Nanobody mutations at an acidic face of acyl carrier protein

The site on acyl carrier protein considered here is a stretch of helices and loops where a few hydrophobic side chains lie among many glutamates and aspartates. A binder has to cover the hydrophobic part while accommodating carboxylates that are costly to take out of water. All structures and outcomes described were computed rather than measured, with each design judged at its predicted interface.

Target sequence: MNQEIFEKVKKIVVEQLEVDPDKVTPDATFAEDLGADSLDTVELVMALEEEFDIEIPDEVAETIDTVGKAVEHIESK

Starting nanobody (VHH): QVQLVESGGGLVQAGGSLRLSCAASGFTVINYIMRWYRQAPGKEREWVAAISRNSGRAYYADSVKGRFTISRDNAKNTVYLQMNSLKPEDTAVYYCNVRLRDDYGELRHYWGQGTQVTVSA

Predicted complex (target, then binder):
Amino acid sequence: MNQEIFEKVKKIVVEQLEVDPDKVTPDATFAEDLGADSLDTVELVMALEEEFDIEIPDEVAETIDTVGKAVEHIESK
Amino acid sequence: QVQLVESGGGLVQAGGSLRLSCAASGFTVINYIMRWYRQAPGKEREWVAAISRNSGRAYYADSVKGRFTISRDNAKNTVYLQMNSLKPEDTAVYYCNVRLRDDYGELRHYWGQGTQVTVSA
């Protein structure tokens, strides 16, 4: 896992969800572990698209349920 | 020079409609996610709608879904918010927003000055 990408994703997650940075691990789920609701998720996906200058189709966004999966998707670009 | 200029606000009766415009300069709207926010007196600024870059998919806060429509005219470099079935609780200053990188590479929010929407009972 690319650590530079992980740290950028972690910063965004902490800022958007207002969670303890220590809770943001590769296995952490956005909904259950980090408390994101559906509006948080839309905003989070948009923030990631902006940070990494990518597009995340809605069907792909639905499969990204953990921090690690978000990092993996960004790495594939 | 990045600039966002909102217009189209005003006083309208409940159940009425307004169309807000956000004229952008210094960047090309199709290349960025464009957002509308609003801020009612004594409340935090809240997200209302967004339109994705390129494909133009629209996303809405639950409180406005089905009543508001975000769109853009790429030839005019302008984003719109069509507001139908307005309610007194929609009363707020409405802001257009974009995130762009500054000279240091940091993503920054850019805001217009806002346009007042007042919905009377």

Numbering runs sequentially along each chain and follows no antibody scheme. Each candidate was made from the incumbent, the best design up to that point, and compared with it. A mutation was carried forward only if it ranked higher.

L107F, in CDR3 of the binder, gave a large predicted loss. The leucine had rested against target E50, and with phenylalanine the nanobody could not be placed reliably. The larger ring may have been hard to fit in this setting, but there were no dependable contacts to confirm that.

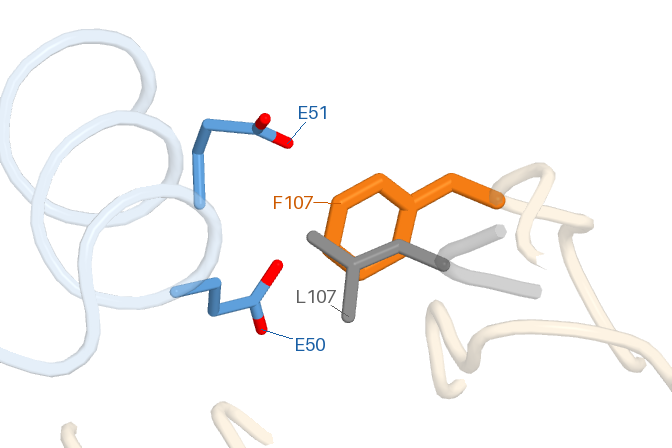
Binder L107F near target E50 and E51, with the old side chain in gray, the new one in orange and target residues in blue. In every panel, a dashed line is a polar contact in that particular model; only those that persist from model to model count as bonds in the text.

L107A, at the same position, ranked far lower and also left the binding mode uncertain. Alanine probably fell short of target E50. Since a larger and a smaller residue both lost, leucine seemed the best fit of the three in the starting design.

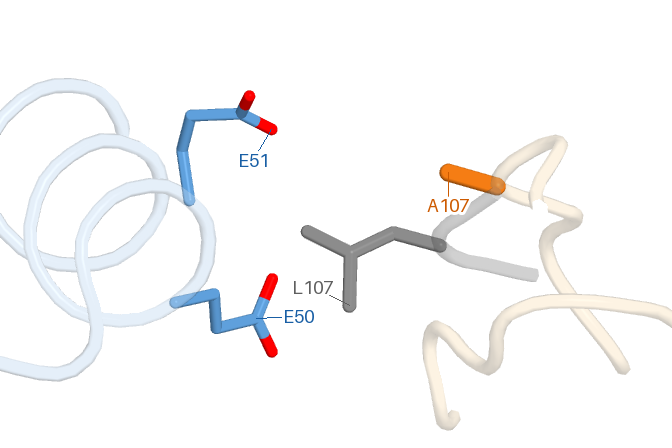
Binder L107A beside target E50 and E51.

R35Q, in CDR1, was computed to be strongly unfavorable. The arginine had formed a salt bridge with target E50, and no trustworthy complex emerged without it. Glutamine can donate hydrogen bonds but is shorter and neutral, which suggested that charge or reach mattered here.

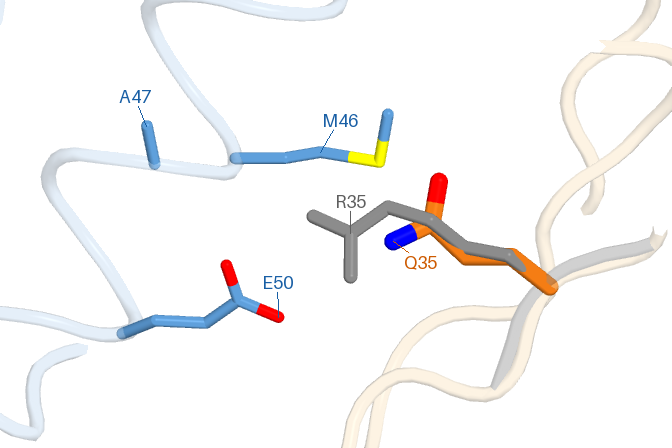
Binder R35Q laid onto the earlier design's pose, with target M46, A47 and E50.

With R101G in CDR3, predicted affinity fell. The arginine had hydrogen-bonded to the backbone of target E51, whereas the glycine variant had no well-defined placement. Glycine removes the side chain and loosens the loop, and either could have contributed.

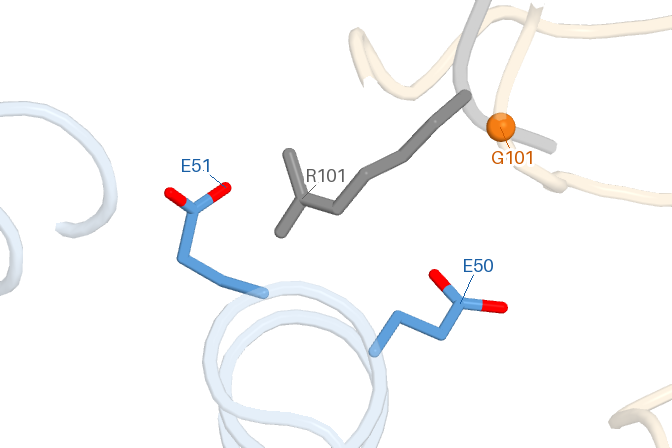
Binder R101G with target E50 and E51.

Y59A, in CDR2, ranked lower. The tyrosine had lain against target V42 and D58 and hydrogen-bonded to D58, while alanine touched only V42. Binder R57 gained a salt bridge to target E49 and a hydrogen bond to the I56 backbone, but binder W47 came away from target M46. The new polar contacts apparently did not repay what was lost.

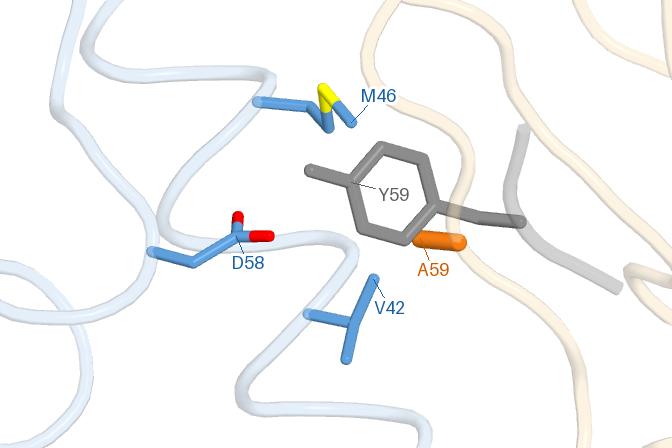
Binder Y59A among target V42, M46 and D58.

Y59R produced a predicted gain and became the incumbent. Arginine gave up the tyrosine's contacts, lying instead against target M46 and forming a salt bridge with E49. Binder R57 again reached target E49 and the I56 backbone, and binder N54 lost its hydrogen bond to target E55. Because the same R57 contacts had appeared in the lower-ranked alanine variant, the benefit more likely came from R59 itself, whose long chain can cover a methionine while its charged tip meets a carboxylate.

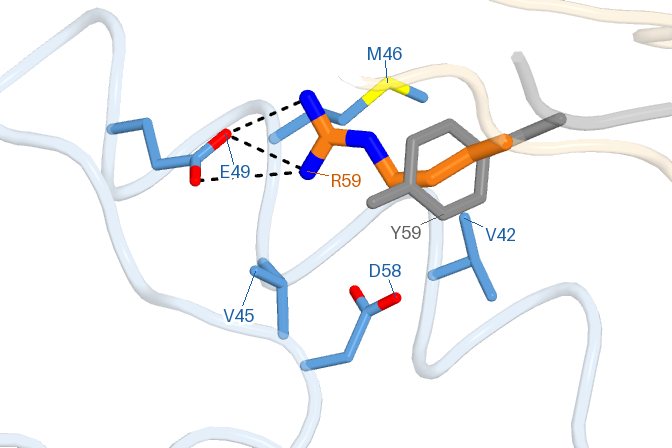
Binder Y59R with target V42, V45, M46, E49 and D58.

R35L, made on this new incumbent, ranked far lower. The CDR1 arginine had been touching target M46 as well as pairing with E50. The nanobody now sat differently, with leucine against target V42 and E43. Hydrophobic contact there appeared to be a poor substitute for a charge pair that helped set the orientation.

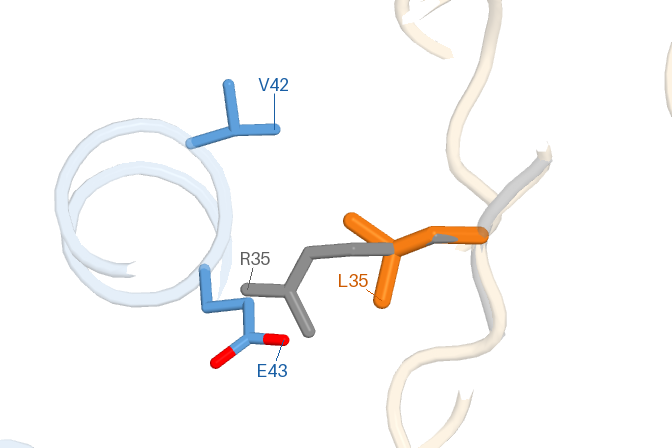
Binder R35L near target V42 and E43, with the old binder laid onto the new pose.

R53K, in CDR2, left the ranking essentially unchanged and was not adopted. Lysine kept the salt bridge with target D53, but lost the arginine's packing against that residue and its hydrogen bonds to the backbone of target E49 and I54. The positive charge thus seemed to supply most of this position's value.

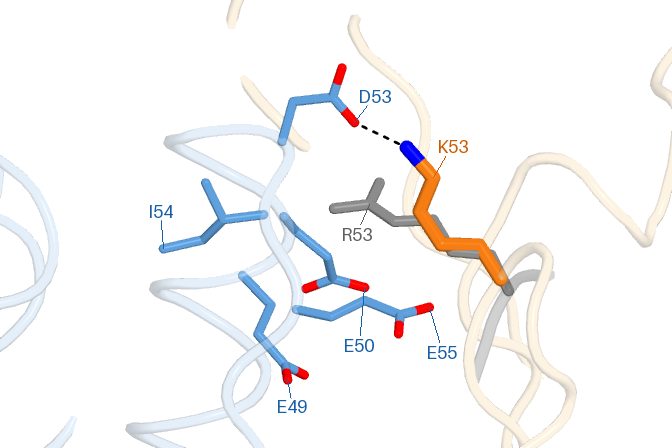
Binder R53K with target E49, E50, D53, I54 and E55.

R101L brought a large predicted loss. In the incumbent, this CDR3 arginine hydrogen-bonded to the backbone of target E50 and E51, and the leucine variant found no convincing position on the target. Neither leucine nor glycine has a side-chain donor, so lost polar contact explained both results better than loop flexibility alone.

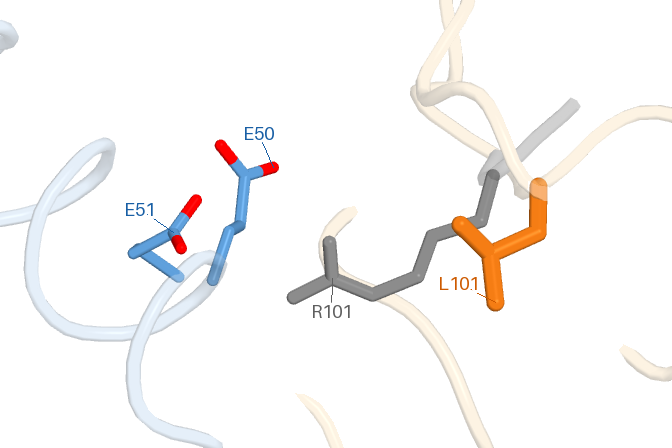
Binder R101L laid onto the earlier design's pose, beside target E50 and E51.

Predicted affinity fell sharply with R99S in CDR3. The arginine had both lain along target E50 and formed a salt bridge with it, while serine only grazed it. A short, neutral side chain presumably could neither cover that glutamate nor offset its charge.

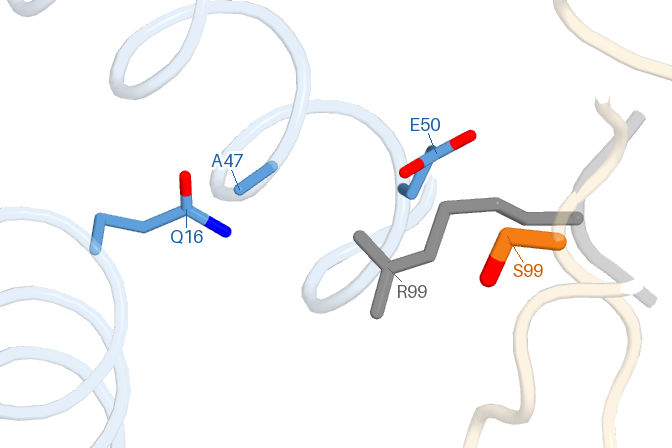
Binder R99S with target Q16, A47 and E50.

R35T was computed to be highly unfavorable. The arginine's contacts with target M46 and E50 disappeared, threonine made no consistent contact, and the nanobody took a different orientation. An amide, a hydrocarbon and a small hydroxyl side chain had now all lost here, pointing to a need for a long, positive residue.

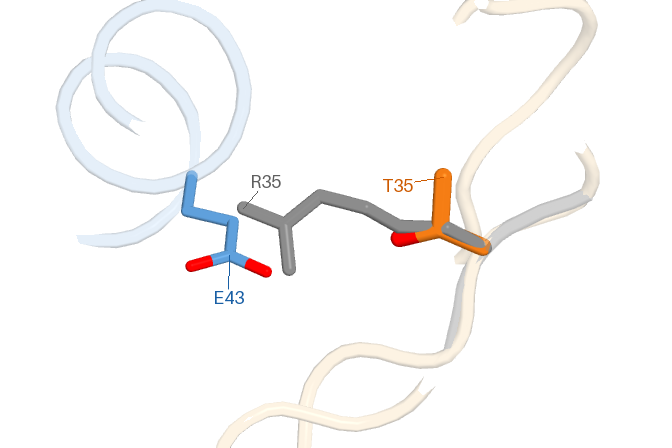
Binder R35T near target E43, with the old binder laid onto the new pose.

L107F, this time on the incumbent carrying Y59R, ranked higher and was kept. Phenylalanine lay against target E50 just as leucine had, perhaps covering more of its methylene groups. The same mutation had been a large predicted loss in the starting design, and Y59R was the only difference between the two backgrounds. A better-anchored CDR2 may have let the ring settle, although the contacts did not explain the reversal.

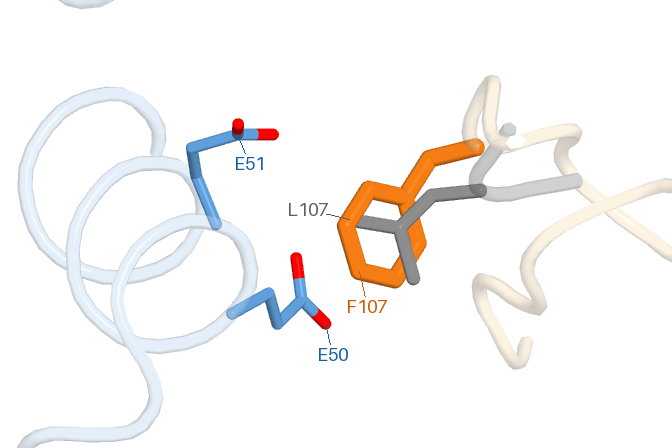
Binder L107F next to target E50 and E51.

S52E, in CDR2, raised predicted affinity and joined Y59R + L107F in the incumbent. Serine had scarcely reached target E55. Glutamate pressed against it, placing a negative charge near target E49 and E55, which would ordinarily be repulsive. Meanwhile binder R59 left target M46 and gained a salt bridge with D58 and a hydrogen bond to the I56 backbone, and binder R53 stopped packing against target D53. The gain may therefore have been indirect, through a repositioned R59.

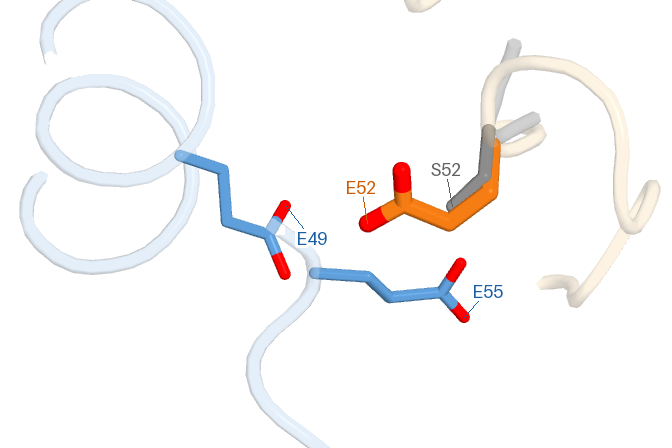
Binder S52E with target E49 and E55.

R99K ranked far lower. Lysine preserved both the packing and the salt bridge with target E50. Elsewhere, binder R101 gained a hydrogen bond to the target E51 backbone, binder Y37 lost its packing against target E43, and binder E106 was no longer close to target E15. These mixed changes did not account for so large a drop. Together with the serine result, it suggested that arginine's broad, flat guanidinium group mattered beyond its charge.

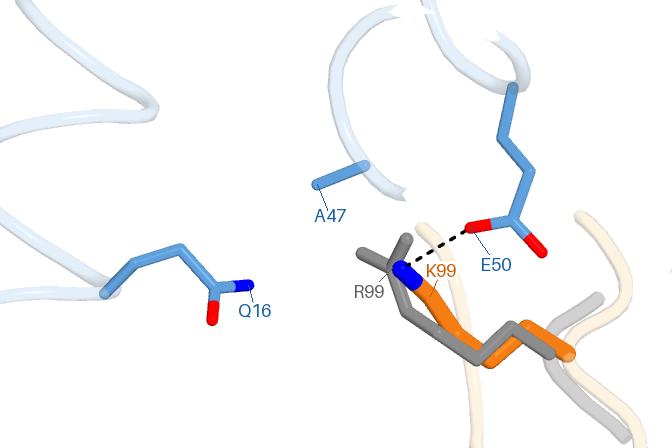
Binder R99K among target Q16, A47 and E50.

E106D, in CDR3, was computed to be about neutral, so the glutamate stayed. Aspartate retained the salt bridge with target K11 and avoided the close approach to target E15. Either acid seemed able to serve the lysine, and easing the like-charge contact brought no evident benefit.

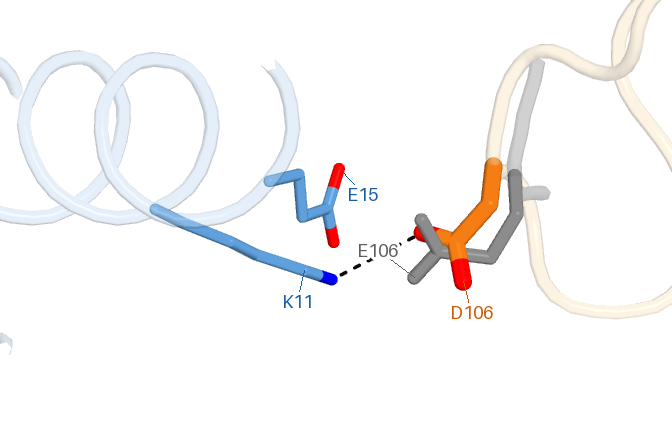
Binder E106D with target K11 and E15.

I33V, in CDR1, caused a large predicted loss. Isoleucine had touched both target M46 and E50, but valine, one carbon smaller, reached only E50. In the binder framework, Y37 lost its hydrogen bond to target E43, and W47 came to rest against that glutamate. Poorer coverage of the methionine, with a shift in neighboring contacts, was a plausible cause.

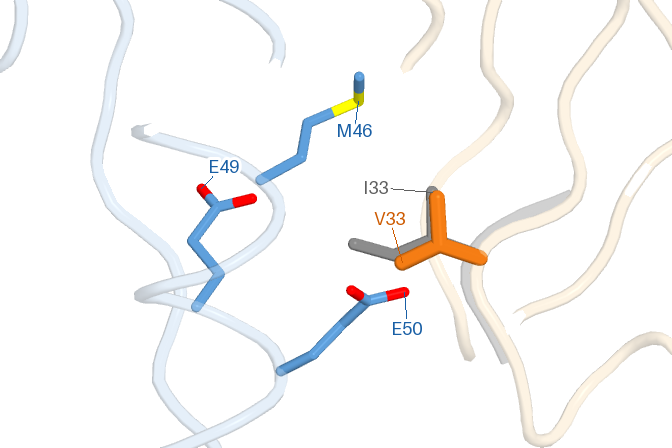
Binder I33V beside target M46, E49 and E50.

R59E sent predicted affinity steeply down. The CDR2 arginine had formed salt bridges with target E49 and D58 and a hydrogen bond to the I56 backbone, and reversing its charge left no reliable complex. Glutamate was probably repelled by those acids, and perhaps by binder E52 too.

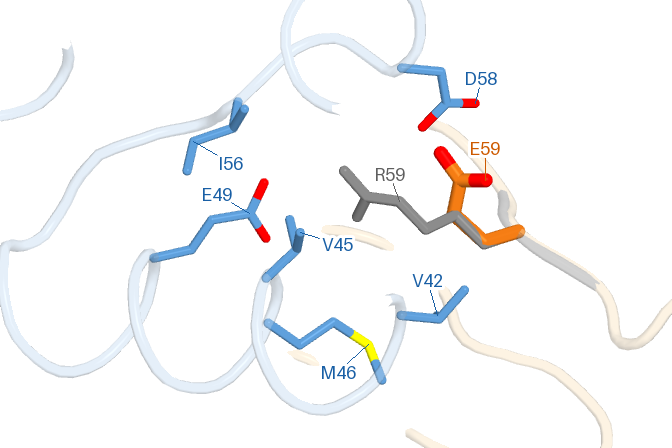
Binder R59E laid onto the earlier design's pose, with target V42, V45, M46, E49, I56 and D58.

The best design overall was S52E + Y59R + L107F. It ranked far higher than the starting nanobody, and its interface was predicted with confidence.

Final sequence: QVQLVESGGGLVQAGGSLRLSCAASGFTVINYIMRWYRQAPGKEREWVAAIERNSGRARYADSVKGRFTISRDNAKNTVYLQMNSLKPEDTAVYYCNVRLRDDYGEFRHYWGQGTQVTVSA

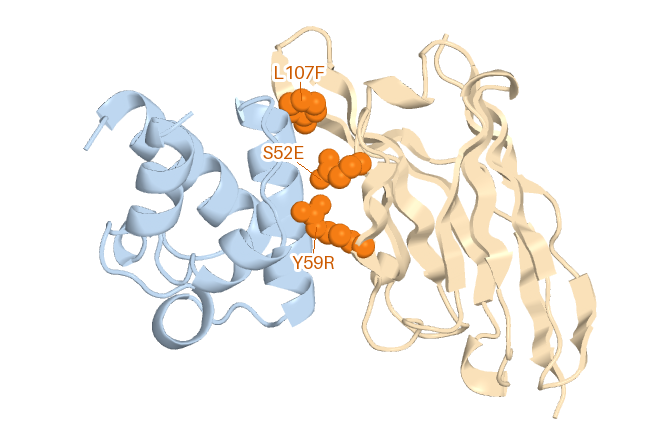
The whole final complex, with the target in pale blue, the binder in pale orange and the side chains of S52E + Y59R + L107F as orange spheres.

Taken together, the predictions favored a binder that met the target's acids with well-placed arginines. Target E50 was central, paired with binder R35 and R99, and even lysine did not substitute at position 99. Binder R101 engaged target E51, and R59 was the best residue tried for the region around target E49 and D58. There was more latitude at binder 53, where lysine matched arginine, and at binder 106, where either acid paired with target K11.

The predictions also favored hydrophobic cover over target M46, with isoleucine preferred to valine at binder 33. Binder W47 and A50 shared that patch but were never varied. Phenylalanine at binder 107 helped only once R59 was present, and glutamate at 52 was tested only with both in place, so neither should be assumed to transfer alone. The changes to avoid, on these predictions, were replacing the arginines at binder 35, 99 or 101, trimming the side chains at 33 or 107, and putting a small or acidic residue at 59.